# Tuning a helical minibinder against toxin CcdB

The starting design was a 64-residue minibinder that laid its second and third helices, and the loop between them, against toxin CcdB from Betaproteobacteria.

Target: MARFEVYANPGKSKANAPYLVDVQSDFLDGLTIRVVVPLIRADSFPPGKLPADFTPSFEIAGVTCLMHPAFIASAPLNELGPSIGSLREHRDKITASLDRLLGGY

Starting binder: MSEEFKRAVRYIARKAKEYGAEGLELAAKSLLEEYAKDPSWSERSLKFHLALLARVERRARERQ

All structures and outcomes here were computed, and none was tested experimentally.

On binder helix 2, L26 rested against target L50, P51 and F54, while A27 and L31 covered target A70 and F71. On helix 3, W41 nestled among target L20, V36, P38, F71, A73 and A75, and R44 paired with target E79. Binder S45 and H49 hydrogen-bonded to the target backbone along A70 to I72, and F48 and L52 added hydrophobic packing.

Each step was compared with the best design so far, called the reference.

## Step 1: L to I at position 24, A to W at 27, K to Y at 37, R to I at 55

With these swaps in place, the binder was predicted to underperform the reference. No reliable pose emerged. Tryptophan may have been too large where A27 had met target A70, and isoleucine could not replace R55's hydrogen bond to the target L102 backbone. The starting design stayed.

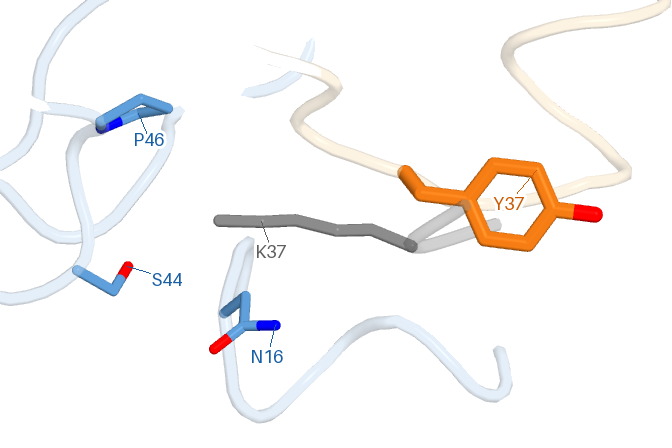
K to Y at position 37, with the old side chain gray, the new one orange, and target N16, S44 and P46 blue. Each close-up shows one of several predicted models, with close polar atoms joined by dashes; a bond that most other predictions lack is treated as absent in the text.

## Step 2: L to M at position 26, E to S at 34, L to I at 52

This variant's predicted affinity increased greatly, and it became the reference. Each new side chain kept its predecessor's target partners: L50, P51 and F54 for M26, F71 for S34, and L101 and L102 for I52. Elsewhere, binder E22 and E33 gained salt bridges to target R100 and K49, respectively. A subtly better fit may have brought those charges together, but no single swap could be credited.

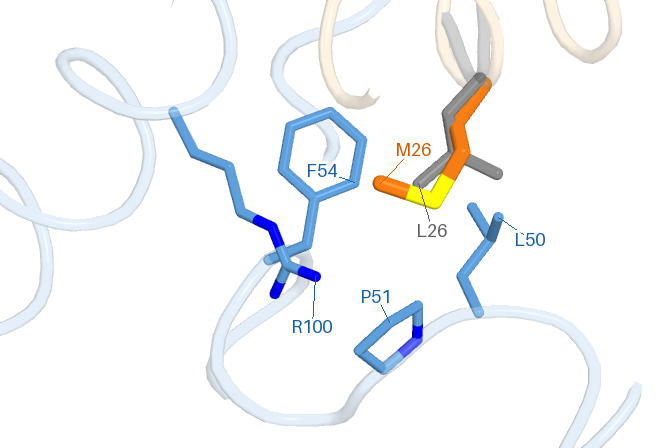
L to M at position 26, beside target L50, P51, F54 and R100.

## Step 3: M to Q at position 26, W to V at 41, I to W at 52, R to I at 55

This binder was expected to bind far less avidly than the reference, and its placement was uncertain. Valine probably left much of W41's hydrophobic site empty, while glutamine brought a polar amide to the greasy patch around target F54.

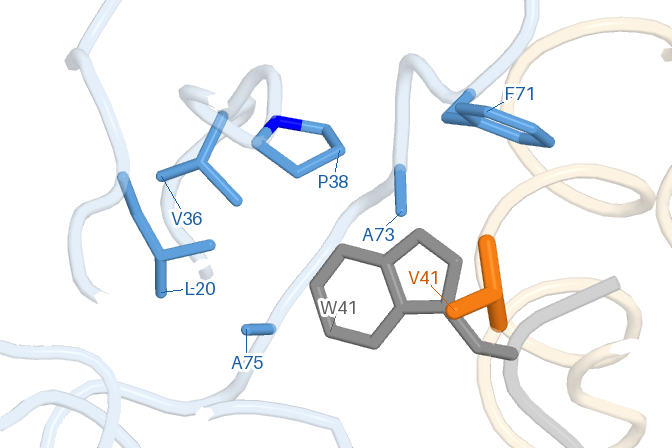
W to V at position 41, among target L20, V36, P38 and F71.

## Step 4: M to I at position 26, R to K at 44, F to Y at 48

Against the reference, the computed binding outcome was a loss. I26 no longer reached target P51, and K44 kept the salt bridge to target E79 but dropped the hydrogen bond to the target S74 backbone. Y48 retained phenylalanine's partners. The binder's E22 and E33 salt bridges also disappeared, so several small costs may have accumulated.

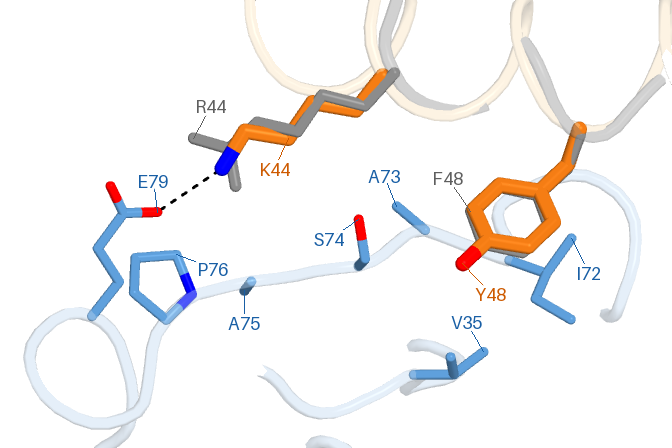
F to Y at position 48 and R to K at 44, near target I72, S74 and E79.

## Step 5: A to T at position 27, H to F at 49, R to K at 55

Benchmarked against the reference, this variant ranked far lower for predicted binding. It had no dependable pose, but A27 and H49 had both contacted target A70. Branched threonine may have crowded that spot, and phenylalanine lacked the ring nitrogens that let histidine form hydrogen bonds.

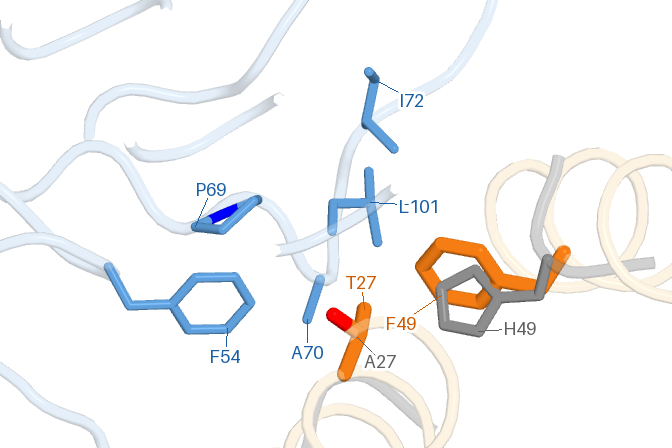
A to T at position 27 and H to F at 49, around target P69, A70 and I72.

## Step 6: D to P at position 38, R to P at 44, S to E at 45, R to K at 59

Carrying these swaps, the modelled binder appeared to fall far short of the reference. Its position was unresolved. Proline likely disrupted helix 3 while removing the partner of target E79, and glutamate was probably too long where S45 had bonded to the backbone of target F71 and I72.

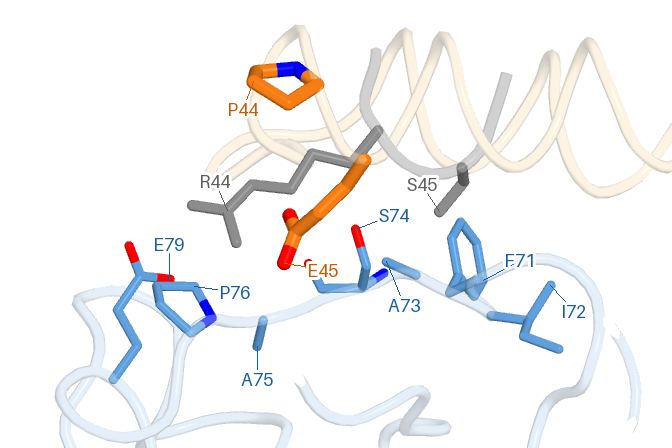
S to E at position 45 and R to P at 44, overlaid on the earlier pose beside target F71, I72 and E79.

## Step 7: M to W at position 26, E to D at 33, R to I at 59

Predicted affinity decreased sharply. W26 kept target F54 but traded target L50 and P51 for H68, P69 and A70, suggesting that the bulky ring did not fit methionine's site. The shorter D33 lost target K49, and binder E22 also lost its salt bridge.

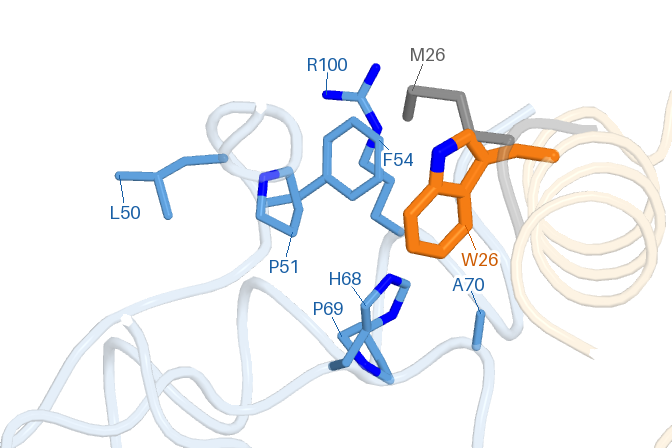
M to W at position 26, with target L50, P51, F54 and H68.

## Step 8: E to R at position 22, G to D at 23, R to P at 44

This variant was expected to bind much less avidly than the reference. D23 took over the salt bridge to target R100 from position 22, but P44 lost arginine's bonds to target S74 and E79. The pose shifted and binder W41 left target L20 and V36, perhaps because proline distorted its helix.

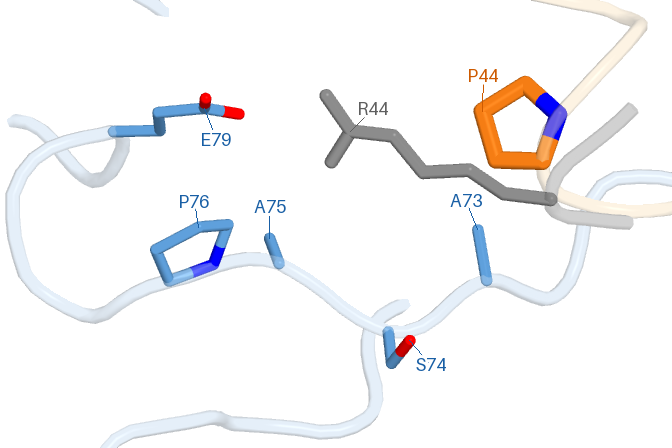
R to P at position 44, facing target A73, S74 and E79.

## Step 9: M to L at position 26, S to E at 34, E to Q at 43, I to L at 52

Relative to the reference, the predicted result was a large loss in binding. These swaps undid step 2 and added Q43, which made no lasting contact. Both leucines kept the same target partners, yet the binder's E22 and E33 salt bridges vanished, supporting the idea that the step 2 trio acted indirectly.

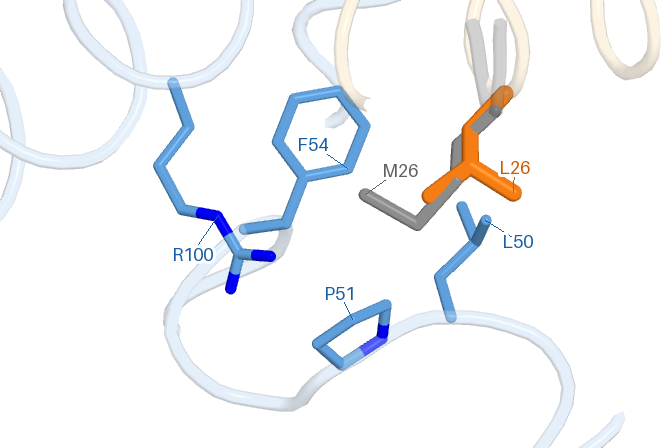
M to L at position 26, against target L50, P51 and F54.

## Step 10: E to D at position 22, S to L at 30, L to V at 31, W to F at 41

This variant ranked far below the reference for computed binding. F41 reached only target P38 and F71 and, lacking tryptophan's ring NH, lost the hydrogen bond to the latter's backbone. D22 fell short of target R100. New packing by L30 on target L50, F54 and H68 apparently could not compensate.

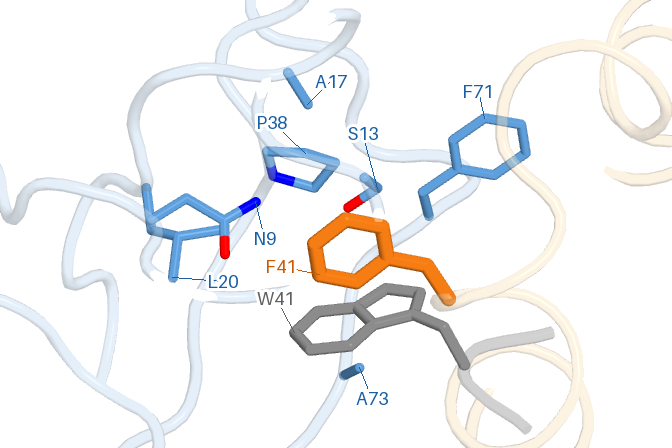
W to F at position 41, among target L20, P38, F71 and A73.

## Step 11: M to R at position 26, L to P at 31, F to Y at 48, R to L at 55

With these swaps, the binder was predicted to trail the reference badly, and no convincing complex formed. Arginine presumably suited the nonpolar patch at target L50 poorly, while proline may have broken helix 2 where L31 had covered target F71.

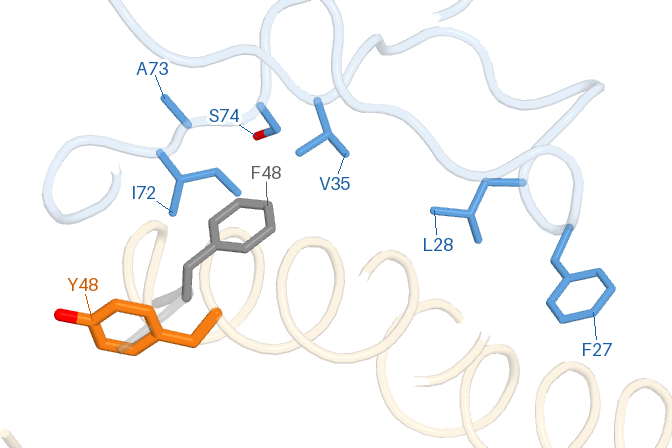
F to Y at position 48, near target V35, I72, A73 and S74.

## Step 12: M to E at position 26, S to Y at 45, R to F at 55

Modelled affinity fell steeply. Without a trustworthy pose, the likeliest explanations were a charge at M26's hydrophobic site and a large ring where little S45 had tucked against the target backbone.

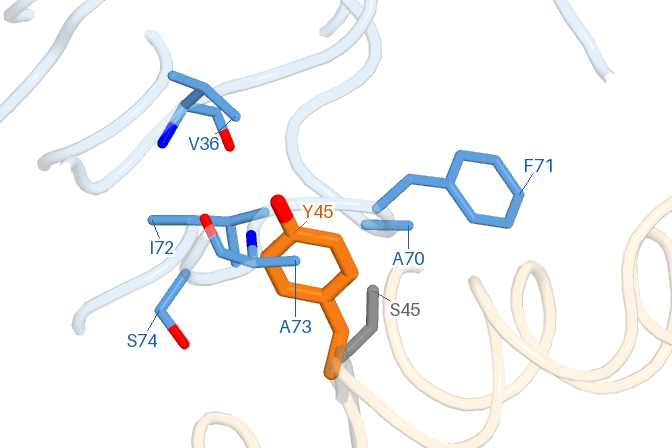
S to Y at position 45, overlaid on the earlier pose beside target F71 and I72.

## Step 13: A to G at position 27, E to N at 33, R to K at 44, R to V at 59

This binder was predicted to hold the target far less avidly than the reference. G27 only grazed target A70, and neutral N33 lost target K49. K44 again kept target E79 but not S74, suggesting that arginine's broader guanidinium group was better at reaching both.

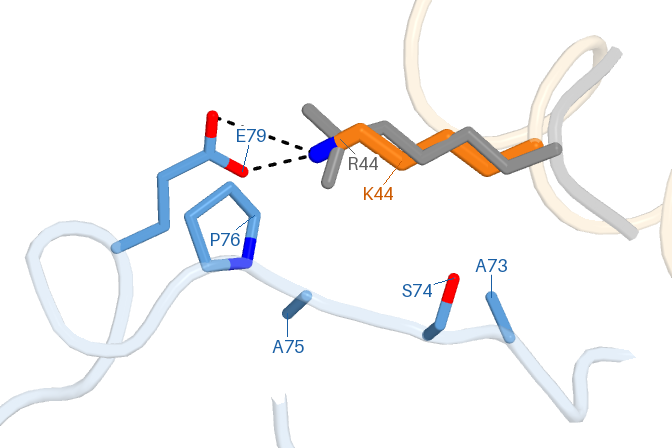
R to K at position 44, with target S74 and E79.

## Step 14: L to A at position 31, D to A at 38, R to E at 44, F to G at 48

The computed outcome was a heavy loss in binding against the reference. The binder could not be placed reliably. Trimming L31 and F48 removed side chains that had covered target F71 and I72, and E44 probably repelled target E79.

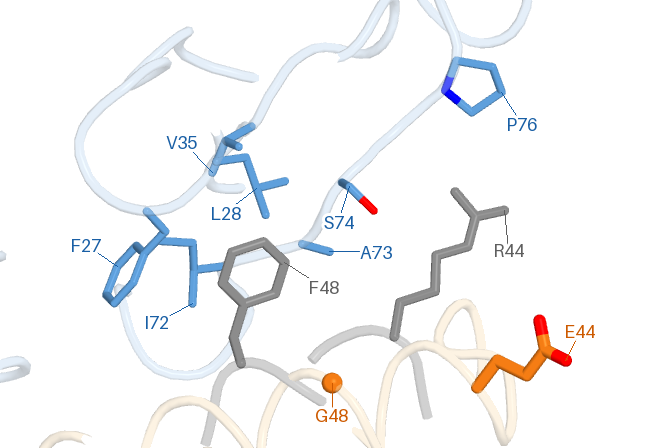
F to G at position 48 and R to E at 44, overlaid on the earlier pose near target V35, I72 and E79.

## Step 15: A to V at position 36, K to M at 37, F to I at 48, A to R at 51

Set against the reference, this variant ranked far higher for predicted binding and replaced it. Two loop positions that had lacked stable contacts joined the interface. Binder V36 packed against target I40 and F71 and made a backbone hydrogen bond to target N16, while M37 settled among target S13, A17, P38 and F71. Binder D38 added a backbone hydrogen bond to target S13.

I48 kept target I72 and A73 but lost V35 and S74, and R51 stayed out of contact. Hydrophobic burial by the loop therefore seemed the likeliest cause, although it was never tested alone.

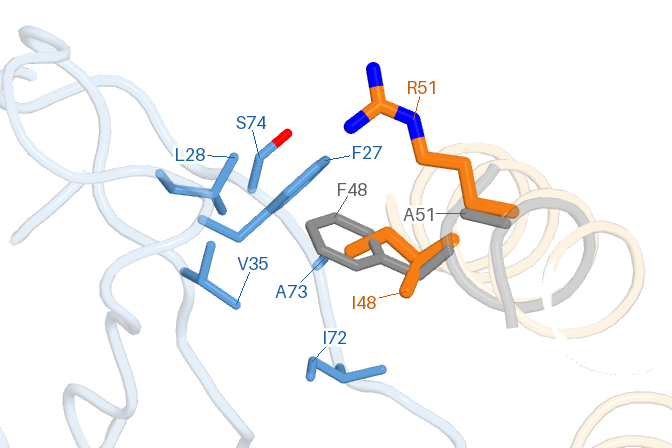
F to I at position 48 and A to R at 51, with target V35, I72 and A73.

## Step 16: S to N at position 34, R to P at 44, R to F at 55

With these swaps made, the binder was predicted to perform far worse than the reference. P44 gave up target E79 and the hydrogen bond to target S74, and N34 met target P46 instead of F71. Binder V36 and D38 lost the hydrogen bonds from their backbones, suggesting a disturbed loop.

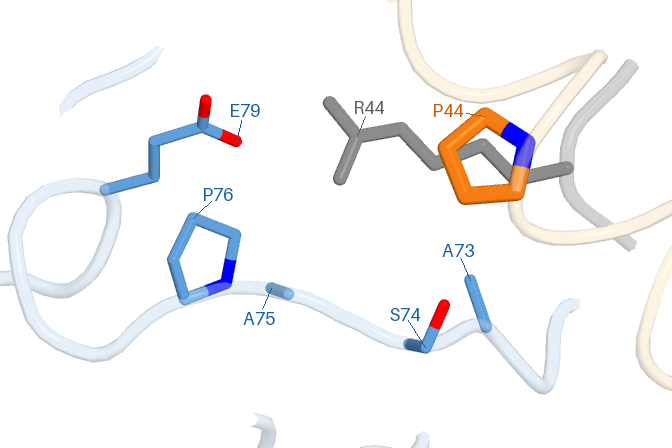
R to P at position 44, beside target A73, S74 and E79.

## What CcdB wants from a binder

The best design carried the swaps from steps 2 and 15 and was predicted to bind far better than the start.

Final binder: MSEEFKRAVRYIARKAKEYGAEGLEMAAKSLLESYVMDPSWSERSLKIHLRILARVERRARERQ

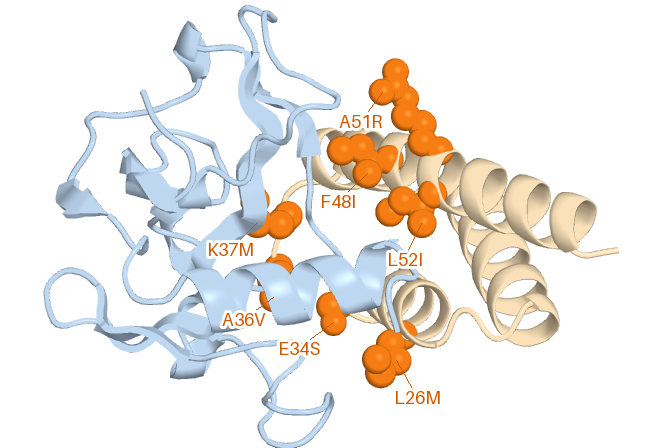
The final complex, with the target pale blue, the binder pale orange and side chains differing from the start as orange spheres.

The predictions favored hydrophobic cover around target F71 from binder L31, V36 and M37, with W41 filling the neighboring site. They also favored flexible M26 on the target's L50, P51 and F54 patch, alongside small S34 and aliphatic I48 and I52.

The preferred polar contacts were binder S45 and H49 on the target backbone, R44 spanning target S74 and E79, and E22 reaching target R100.

Designs fared worse in the predictions with helix prolines, a smaller residue at binder position 41, bulk at 27 or 45, a polar or oversized residue at 26, or any tested replacement for R44. Because swaps always came in groups, these single-position preferences remained inferences.